Designing an antibody against a TACK-group ferredoxin

The binder covers a patch of ferredoxin where exposed, mostly hydrophobic helix side chains are bordered by loops carrying cysteines and charged residues. The target comes from the TACK group of archaea, and the binder is an antibody Fv. All structures and binding effects here are predicted by computation, and none is measured.

Target sequence: MVSYNIIVDRRLCKGCSICVEVCPRKALKMNGVCKETGYPNPVLTGECVGCRLCMWFCPDQAIAVEKVTR

Starting design: VH: QVQLQESGPGLVKPSETLSVTCTVSGGSISEGDYMWGWIRQPPGKGLEWIGSIFNVEHTLYNPSLKSRVTISVDTSKNQFSLKLSSVTAADTAVYYCARLTRRILRGPRGRAAIYIDHWGQGTLVTVSS VL: DIQMTQSPSTLSASVGDSVTITCRASQSVIDWVAWYQQKPGKAPKLLIYKASSLQSGVPSRFSGSGSGTEFTLTISSLQPDDFATYYCQQTYGVLFTFGQGTKLEIK

A model of the two together, with the target as the first chain:
């Protein structure tokens, strides 16, 4: 089974939430936070389909999509 | 060097579907970190973003047009197409295809930028009885 | 929706003048603004991306500045070839909206 996860560099993310807006599955929410910066961060709350739109639109290069094989 | 060329019928009747195709040469539509988009410009007016397609299947549409717009890709012909249904005279415009690129600029904390780096020449589509 | 409001709508100037065109975003777009030049009957041409980066082949008399919500395109020492319509565009939100354009006319 192939699934996808997201990886967030919490210190790079500045909480713009564009990744939440562009996700075609609405699989992201700004439920995380970086303690050091205070910015909210995206968290995967649904199923990611691996499209990489969130990476494309991230101005801070703070989010990546990881393929998970098992 | 990438080039984009629009094609399609120049005249469409009201209530029918407008269809324009963009042929890409000098590069592959399915390769790289590019997004492909459609823009229109009514005669004498400004530019309006219609929508885009990323990785040949992921579309983003202008909400004002979303119910009527389909963007699709034919990778075997290296083309992408716009269909706009239920047209009226208000849909008369020059239709441009475009390539958007994402570029990371140099510097200690280089940030990404997205912009249109190539435009097609445009094709006028008139909606008239 | 991120709206881009461009001013002025029309600008009259003479060869050799310096002009500034302003674009205001309805919310922060950081520095994700591009500027395009369009001549009658032609497709737009990229001048500036990322608010201030000059596209290859564009004369250095074109410059851009700004971040957040306020952006400017400056053309120093206008040449006859610069009389055209100019558009800003934001690419931060999903719509990639344009300003309504500024027509630069010869005085």
């Amino acid at each position: 089974m192939v699934s996808y996860n997201i990886i967030v560099d919490r210190r790079l993310c500045k909480g713009c939430s564009i990744c939440v807006e562009v996700c075609p599955r609405k699989a992201l929410k700004m439920n995380g936070v970086c303690k050091e910066t205070g910015y909210p961060n995206p968290v995967l709350t649904g199923e990611c389909v691996g499209c990489r739109l969130c990476m494309w639109f991230c101005p801070d290069q703070a989010i990546a999509v990881e393929k998970v094989t098992r | 060097q990438v080039q984009l060329q629009e094609s399609g019928p120049g005249l469409v009747k009201p209530s029918e579907t407008l269809s324009v195709t963009c042929t890409v040469s000098g590069g592959s539509i399915s390769e790289g970190d590019y997004m492909w988009g459609w823009i229109r410009q009514p005669p004498g007016k400004g530019l309006e973003w219609i929508g885009s397609i990323f990785n040949v299947e992921h579309t983003l549409y202008n909400p004002s047009l979303k119910s009527r717009v389909t963007i699709s890709v034919d990778t075997s012909k290296n083309q992408f197409s716009l269909k706009l249904s239920s047209v009226t005279a208000a849909d008369t415009a020059v239709y441009y295809c475009a390539r958007l690129t994402r570029r990371i600029l140099r510097g200690p904390r280089g940030r990404a930028a997205i912009y249109i780096d190539h435009w097609g020449q445009g094709t006028l589509v008139t909606v008239s009885s | 929706d991120i709206q881009m409001t461009q001013s002025p709508s029309t600008l009259s100037a003479s060869v050799g003048d310096s002009v500034t065109i302003t674009c205001r975003a309805s919310q922060s777009v950081i520095d994700w603004v591009a500027w395009y030049q369009q001549k009658p009957g032609k497709a737009p041409k990229l001048l500036i991306y990322k608010a201030s980066s000059l596209q290859s082949g564009v004369p250095s008399r074109f410059s851009g500045s700004g971040s957040g919500t306020e952006f400017t395109l400056t053309i120093s020492s206008l040449q006859p070839d610069d009389f055209a319509t100019y558009y800003c565009q934001q690419t931060y939100g999903v719509l990639f909206t344009f300003g309504q354009g500024t027509k630069l006319e010869i005085k």

Numbering is sequential along each chain, with no antibody numbering scheme. At the outset, the heavy chain lies over target Cys51 to Phe57 and reaches Asp60 and Gln61, while the light chain covers target Ile18, Glu21, Val22 and Phe57 to Pro59. Each mutant is compared with the working design, the best one so far.

Do heavy-chain p.Arg102Pro and p.Arg111Met with light-chain p.Tyr92His give the target a stronger predicted partner? No, a far weaker one. In the working design, heavy-chain Arg102 hydrogen-bonds to the backbone of target Met55, Trp56 and Cys58, heavy-chain Arg111 forms a salt bridge with target Asp60, and light-chain Tyr92 rests on target Ile18. The mutant has no reliable pose, so its contacts are unknown. Proline cannot donate hydrogen bonds and methionine has no charge, which plausibly contributes.

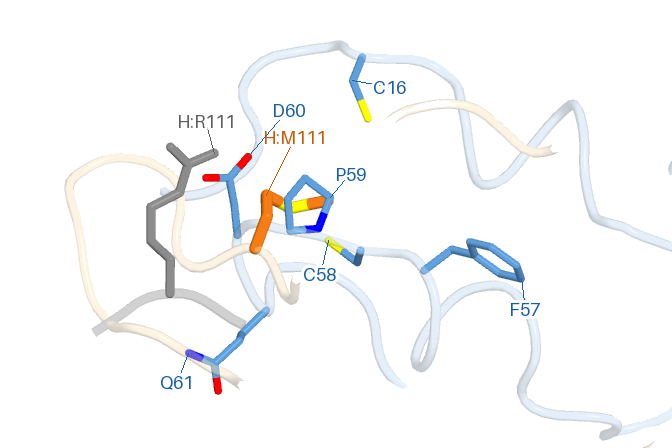
Heavy-chain p.Arg111Met is laid onto the earlier pose near target Pro59, Asp60 and Gln61, with the old side chain gray, the new one orange and target residues blue. Here and below, any dashes link polar atoms that lie close in one sampled model; only those that persist from model to model count as bonds in the text.

Would heavy-chain p.Arg102Ser with light-chain p.Gly93Thr change predicted binding? Yes, the mutant is expected to bind more weakly. Heavy-chain Ser102 still touches target Trp56 but loses the arginine's backbone hydrogen bonds, probably for lack of reach. The same loop also loses its bonds to target Asp60 and Gln61. Light-chain Thr93, like the glycine, only grazes target Phe57.

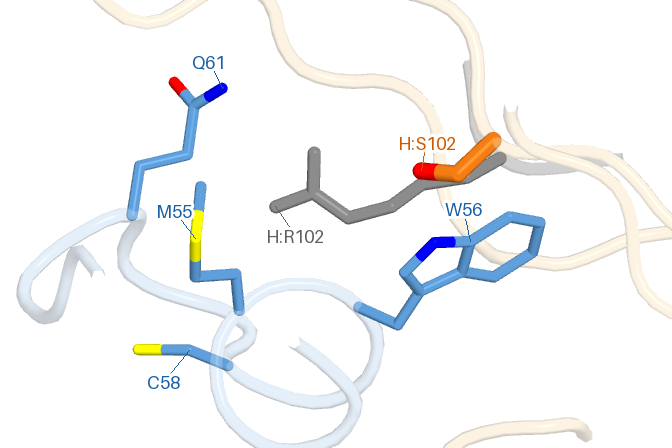
Heavy-chain p.Arg102Ser is shown with target Met55, Trp56, Cys58 and Gln61.

Imagine the working design with heavy-chain p.Asp33Lys, p.Asn55Tyr and p.Arg111Gln: how would its predicted affinity compare? It comes out lower. Heavy-chain Lys33 largely withdraws from target Trp56, heavy-chain Tyr55 gives up the asparagine's hydrogen bond to the target Cys51 backbone, and neutral heavy-chain Gln111 cannot keep the salt bridge to target Asp60. Any of these losses could matter.

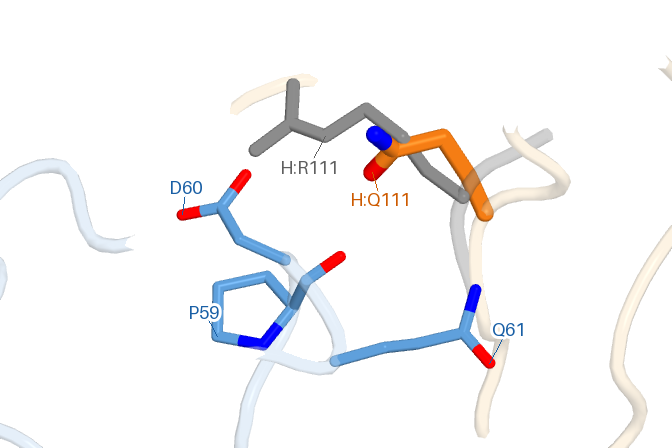
Heavy-chain p.Arg111Gln is shown with target Pro59, Asp60 and Gln61.

Is the mutant with heavy-chain p.Phe54Leu, p.Asn55Arg and light-chain p.Gly93Pro predicted to be affinity-enhancing, affinity-reducing or neutral? It is modelled as affinity-reducing. The smaller heavy-chain Leu54 keeps target Leu53 and Trp56 but no longer covers target Arg52. Heavy-chain Arg55 trades the bond to target Cys51 for a glancing approach to that arginine, possibly an unwelcome meeting of positive charges. Light-chain Pro93 adds little contact, and its neighbour Val94 leaves target Glu21.

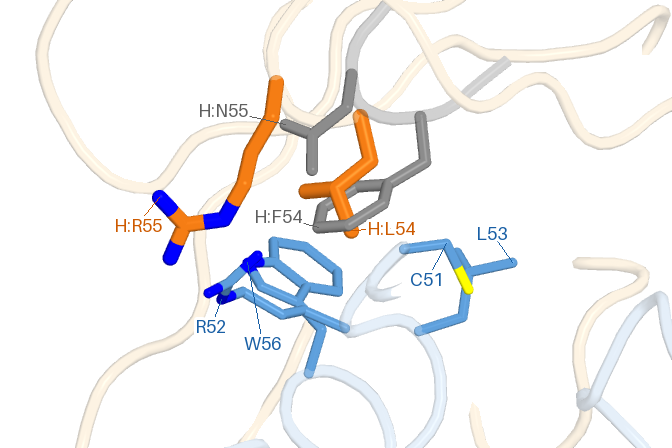
Heavy-chain p.Phe54Leu and p.Asn55Arg are shown with target Cys51, Arg52, Leu53 and Trp56.

Could heavy-chain p.Phe54Arg, p.Gly110Asp and p.Arg111Lys make a stronger partner in the model? No, the prediction is a weaker one. Heavy-chain Arg54 keeps target Leu53 and Trp56, loses packing on target Arg52 and gains a hydrogen bond to the target Cys51 backbone. The other edits preserve the bonds to target Gln61 and Asp60. Heavy-chain His58 slips off target Leu53, so poorer hydrophobic packing may outweigh the new bond.

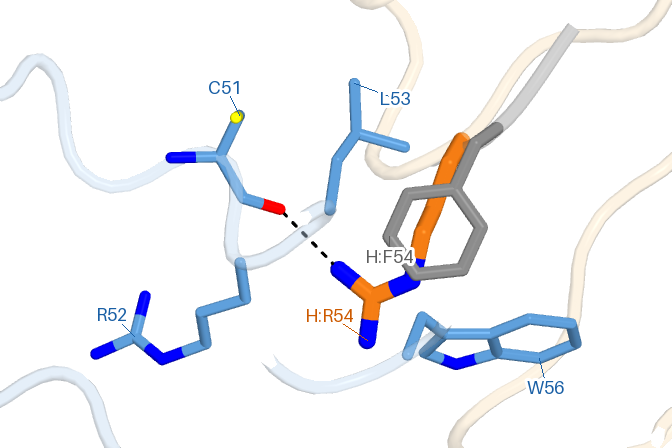
Heavy-chain p.Phe54Arg is shown with target Cys51, Arg52, Leu53 and Trp56.

Would heavy-chain p.Tyr34Asn and p.Gly110Arg with light-chain p.Tyr92His leave the binder binding any differently? No, predicted binding is essentially the same. Heavy-chain position 34 loses only a marginal touch on target Trp56. Heavy-chain position 110 bonds to target Gln61 through its own backbone, which arginine can also do. Light-chain His92 still rests on target Ile18, making it an unlikely main cause of the first mutant's decline.

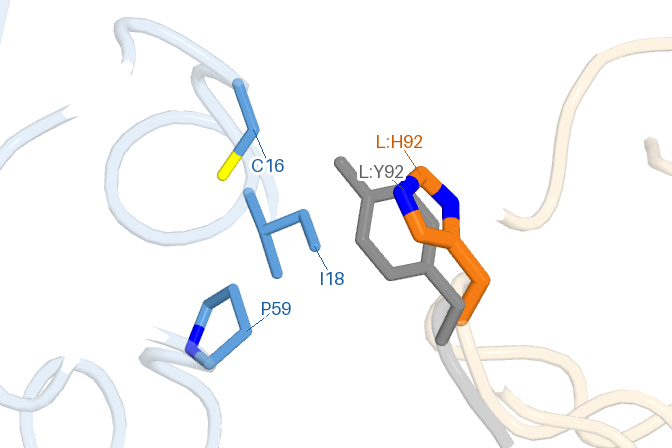
Light-chain p.Tyr92His is shown with target Cys16, Ile18 and Pro59.

Suppose the only edits are heavy-chain p.Ile104Arg and p.Ile114Val: what happens to computed affinity? It is predicted to stay comparable. Heavy-chain Arg104 lies against target Gln61 as the isoleucine does, while the shorter heavy-chain Val114 mostly retreats from target Trp56 and Phe57. New packing elsewhere, including heavy-chain Leu100 on target Trp56, may compensate.

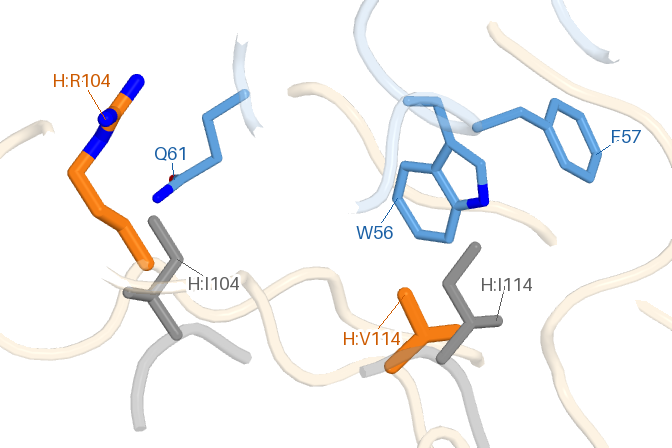
Heavy-chain p.Ile114Val and p.Ile104Arg are shown with target Trp56, Phe57 and Gln61.

How should heavy-chain p.Leu60Gln with p.Arg102Ile be classed: enhancing, reducing or neutral for predicted affinity? The pair is modelled as strongly affinity-reducing. No trustworthy pose emerges. Polar glutamine replaces a leucine that sits on target Phe57, and isoleucine cannot supply the arginine's hydrogen bonds to the target backbone. Every replacement of heavy-chain Arg102 has accompanied weaker predicted binding, although always alongside other edits.

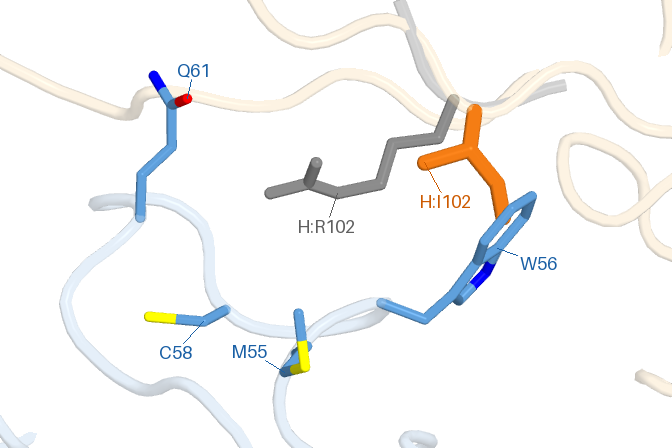
Heavy-chain p.Arg102Ile is laid onto the earlier pose beside target Met55, Trp56, Cys58 and Gln61.

Do heavy-chain p.His58Tyr and p.Leu60Phe with light-chain p.Ile30Arg offer the target a stronger predicted partner? Yes, they do, and this mutant becomes the working design. Heavy-chain Tyr58 keeps target Cys51 and Leu53 and extends to Pro24. Heavy-chain Phe60 adds target Val22 and Leu53 to the existing Phe57 contact. Light-chain Arg30 leaves target Pro59 to form a salt bridge with Asp60, lying along Lys14 despite their like charges. Broader hydrophobic cover and the new charge pair could both help, even though heavy-chain Arg102 loses its bond to target Cys58.

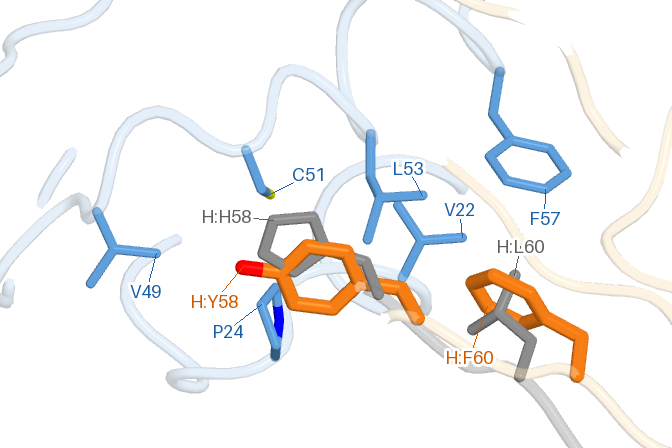
Heavy-chain p.His58Tyr and p.Leu60Phe are shown with target Val22, Pro24, Cys51, Leu53 and Phe57.

Would heavy-chain p.Met35Leu and p.Ile116Thr with light-chain p.Val94Pro alter modelled binding? Yes, it is predicted to be stronger, and these edits are carried forward. Heavy-chain Leu35 retains target Trp56 and Phe57, light-chain Pro94 retains target Glu21, Val22 and Phe57, and heavy-chain position 116 stays clear of the target. Heavy-chain Ile114 picks up packing on target Phe57. These small shifts explain little, though proline may stiffen its loop in a useful shape.

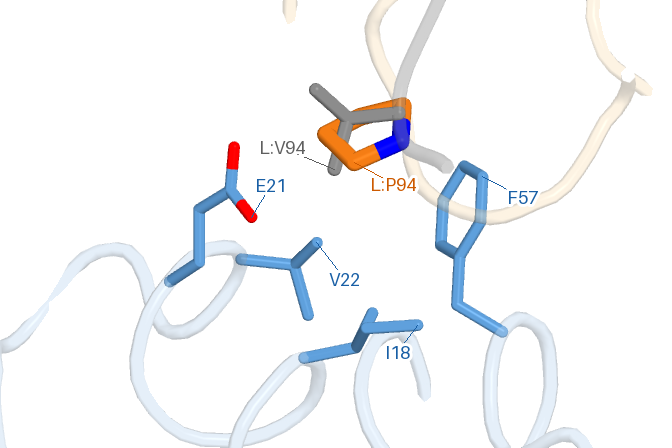
Light-chain p.Val94Pro is shown with target Ile18, Glu21, Val22 and Phe57.

Picture this design with heavy-chain p.Tyr34Arg and light-chain p.Tyr92Phe: where would its predicted affinity stand? It is roughly unchanged. Heavy-chain Arg34 gives up a faint contact with target Trp56. Light-chain Phe92 keeps target Ile18 and Pro59 and also meets Cys16, suggesting that the tyrosine's hydroxyl is dispensable.

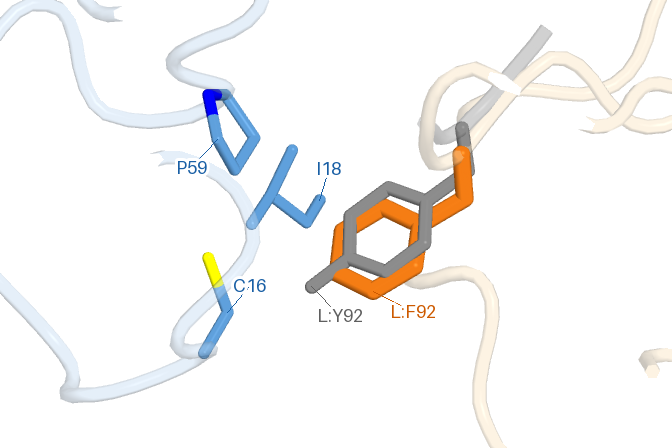
Light-chain p.Tyr92Phe is shown with target Cys16, Ile18 and Pro59.

Are heavy-chain p.Tyr34Ile and p.Phe54Trp together predicted to enhance affinity, reduce it or be neutral? They are modelled as neutral. Heavy-chain Ile34 drops the slight touch on target Trp56. Heavy-chain Trp54 keeps target Leu53 and Trp56 and adds a hydrogen bond to the target Cys51 backbone. That gain may be offset as heavy-chain Leu35 leaves target Phe57 and heavy-chain Arg102 loses its bond to target Met55.

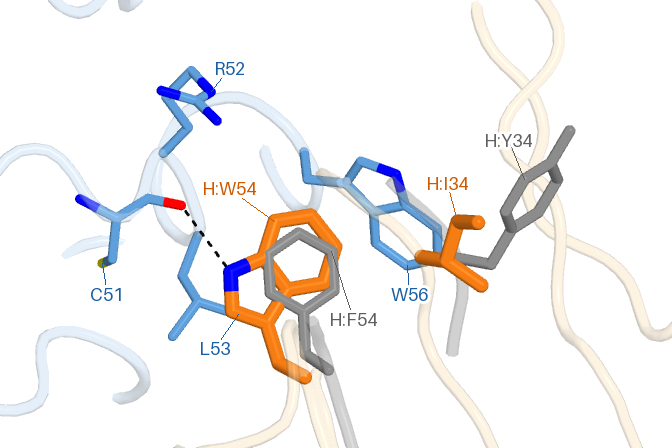
Heavy-chain p.Phe54Trp and p.Tyr34Ile are shown with target Cys51, Arg52, Leu53 and Trp56.

Does heavy-chain p.Tyr34Ile with light-chain p.Arg30Ser and p.Gly93Asp yield a stronger computed partner? No, the predicted partner is much weaker. Light-chain Ser30 loses both the salt bridge to target Asp60 and the packing on Lys14. Light-chain Asp93 brings a negative charge close to target Glu21, where glycine has none. Heavy-chain Ile34 only skims target Trp56 and is tolerated in the previous mutant, so the light-chain edits are the likelier causes.

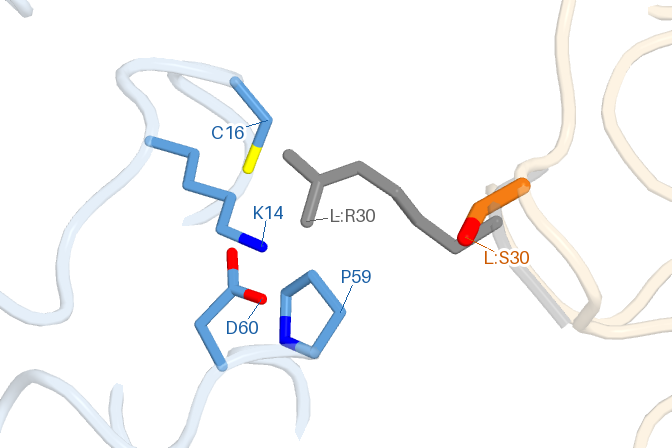
Light-chain p.Arg30Ser is shown with target Lys14, Cys16, Pro59 and Asp60.

Would heavy-chain p.Leu100Ile with light-chain p.Trp32Gln shift predicted binding? Yes, the mutant is expected to bind more strongly and becomes the working design. Heavy-chain Ile100 brushes target Trp56 just as the leucine does. Light-chain Gln32 gives up the tryptophan's packing on target Pro59, and heavy-chain Ala112 leaves target Gln61. The contacts do not account for this gain.

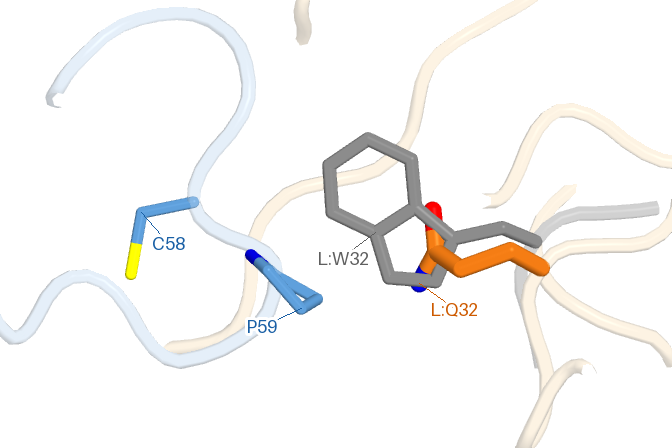
Light-chain p.Trp32Gln is shown with target Cys58 and Pro59.

Imagine adding heavy-chain p.Phe54Trp with light-chain p.Arg30Ala and p.Leu95Thr: how would modelled affinity compare? It is predicted to be lower. Heavy-chain Trp54 again keeps its packing and bonds to target Cys51, while light-chain Thr95 loses only a slight contact with target Glu21. Light-chain Ala30 reaches neither target Lys14 nor Asp60. Since the tryptophan is tolerated earlier, losing the arginine is the leading suspect.

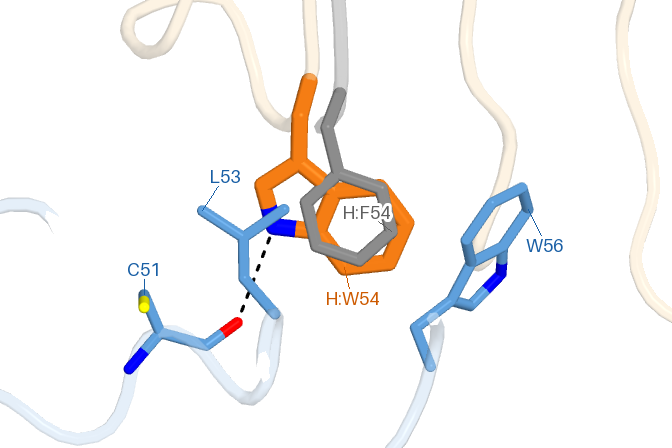
Heavy-chain p.Phe54Trp is shown with target Cys51, Leu53 and Trp56.

Which class fits the predicted affinity of heavy-chain p.Leu35Ile with p.Tyr58Ile: enhancing, reducing or neutral? The pair is modelled as affinity-reducing. Heavy-chain Ile35 keeps target Trp56 and Phe57. Heavy-chain Ile58 holds target Cys51 and Leu53 but no longer reaches Pro24. Heavy-chain Phe60 also leaves target Phe57, and a salt bridge between heavy-chain Asp33 and target Arg52 disappears. The tyrosine ring may help organize this area, though the two edits cannot be separated.

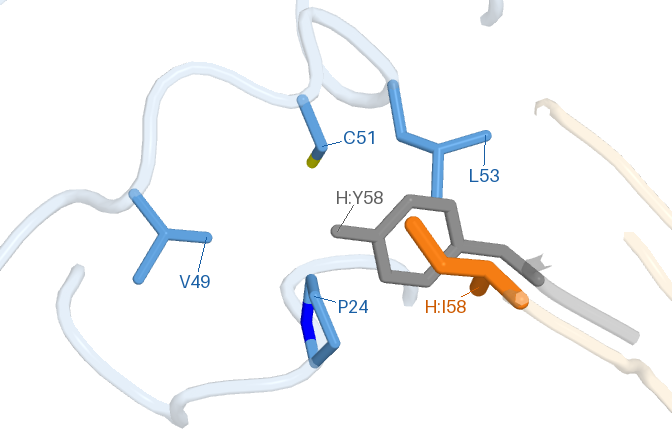
Heavy-chain p.Tyr58Ile is shown with target Pro24, Val49, Cys51 and Leu53.

Do light-chain p.Tyr92Arg and p.Pro94Asp give the target a stronger predicted partner? No, a weaker one. Light-chain Arg92 keeps target Ile18 and gains a hydrogen bond to the Cys16 backbone, but lets go of Pro59. Light-chain Asp94 still meets target Val22 and Phe57, yet now places a negative charge beside Glu21. Repulsion there, along with light-chain Phe96 leaving target Phe57, probably outweighs the added bonding.

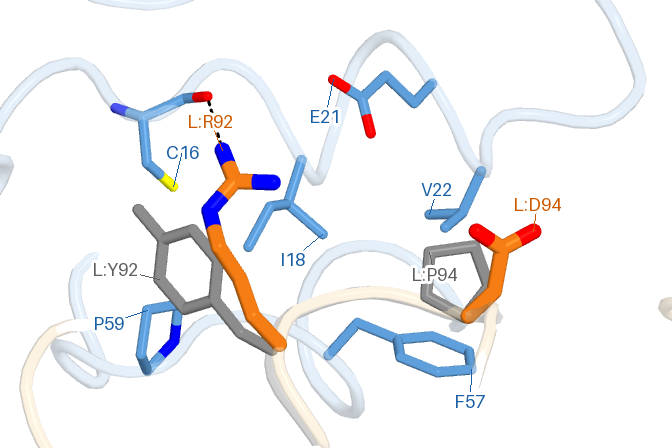
Light-chain p.Pro94Asp and p.Tyr92Arg are shown with target Cys16, Ile18, Glu21, Val22, Phe57 and Pro59.

The best design overall carries heavy-chain p.Met35Leu, p.His58Tyr, p.Leu60Phe, p.Leu100Ile and p.Ile116Thr, with light-chain p.Ile30Arg, p.Trp32Gln and p.Val94Pro. It is predicted to bind far more strongly than the starting design, and its interface is modelled with confidence.

Final design: VH: QVQLQESGPGLVKPSETLSVTCTVSGGSISEGDYLWGWIRQPPGKGLEWIGSIFNVEYTFYNPSLKSRVTISVDTSKNQFSLKLSSVTAADTAVYYCARITRRILRGPRGRAAIYTDHWGQGTLVTVSS VL: DIQMTQSPSTLSASVGDSVTITCRASQSVRDQVAWYQQKPGKAPKLLIYKASSLQSGVPSRFSGSGSGTEFTLTISSLQPDDFATYYCQQTYGPLFTFGQGTKLEIK

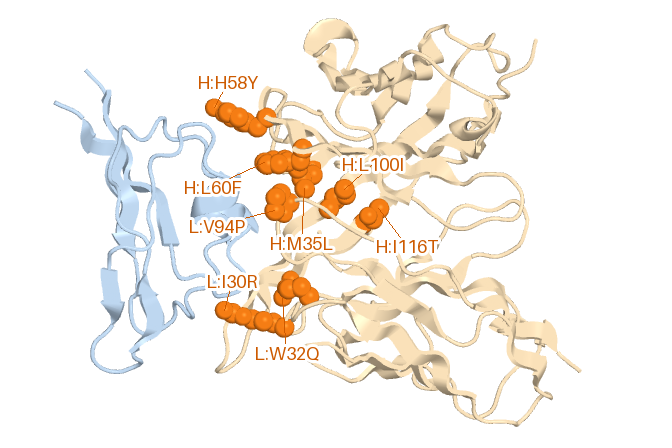
The whole final complex is shown with the target pale blue, the binder pale orange and the side chains that differ from the start as orange spheres.

For this target, the predictions favor hydrophobic cover over its Trp56 and Phe57, supplied by heavy-chain Leu35 and Ile114 and light-chain Pro94 and Phe96. They favor aromatic rings at heavy-chain positions 54, 58 and 60 around target Leu53, extending toward Pro24 and Val22. A ring also suits light-chain position 92 over target Ile18, while heavy-chain position 34 accepts varied side chains.

Around this core, the predictions favor heavy-chain Arg102 bonding to the backbone of target Met55 and Trp56, light-chain Arg30 pairing with target Asp60, and heavy-chain Asp33 facing target Arg52. They disfavor replacing either binder arginine, or placing aspartate at light-chain position 93 or 94 near target Glu21. Because every mutant combines edits, these preferences are inferences from groups of changes.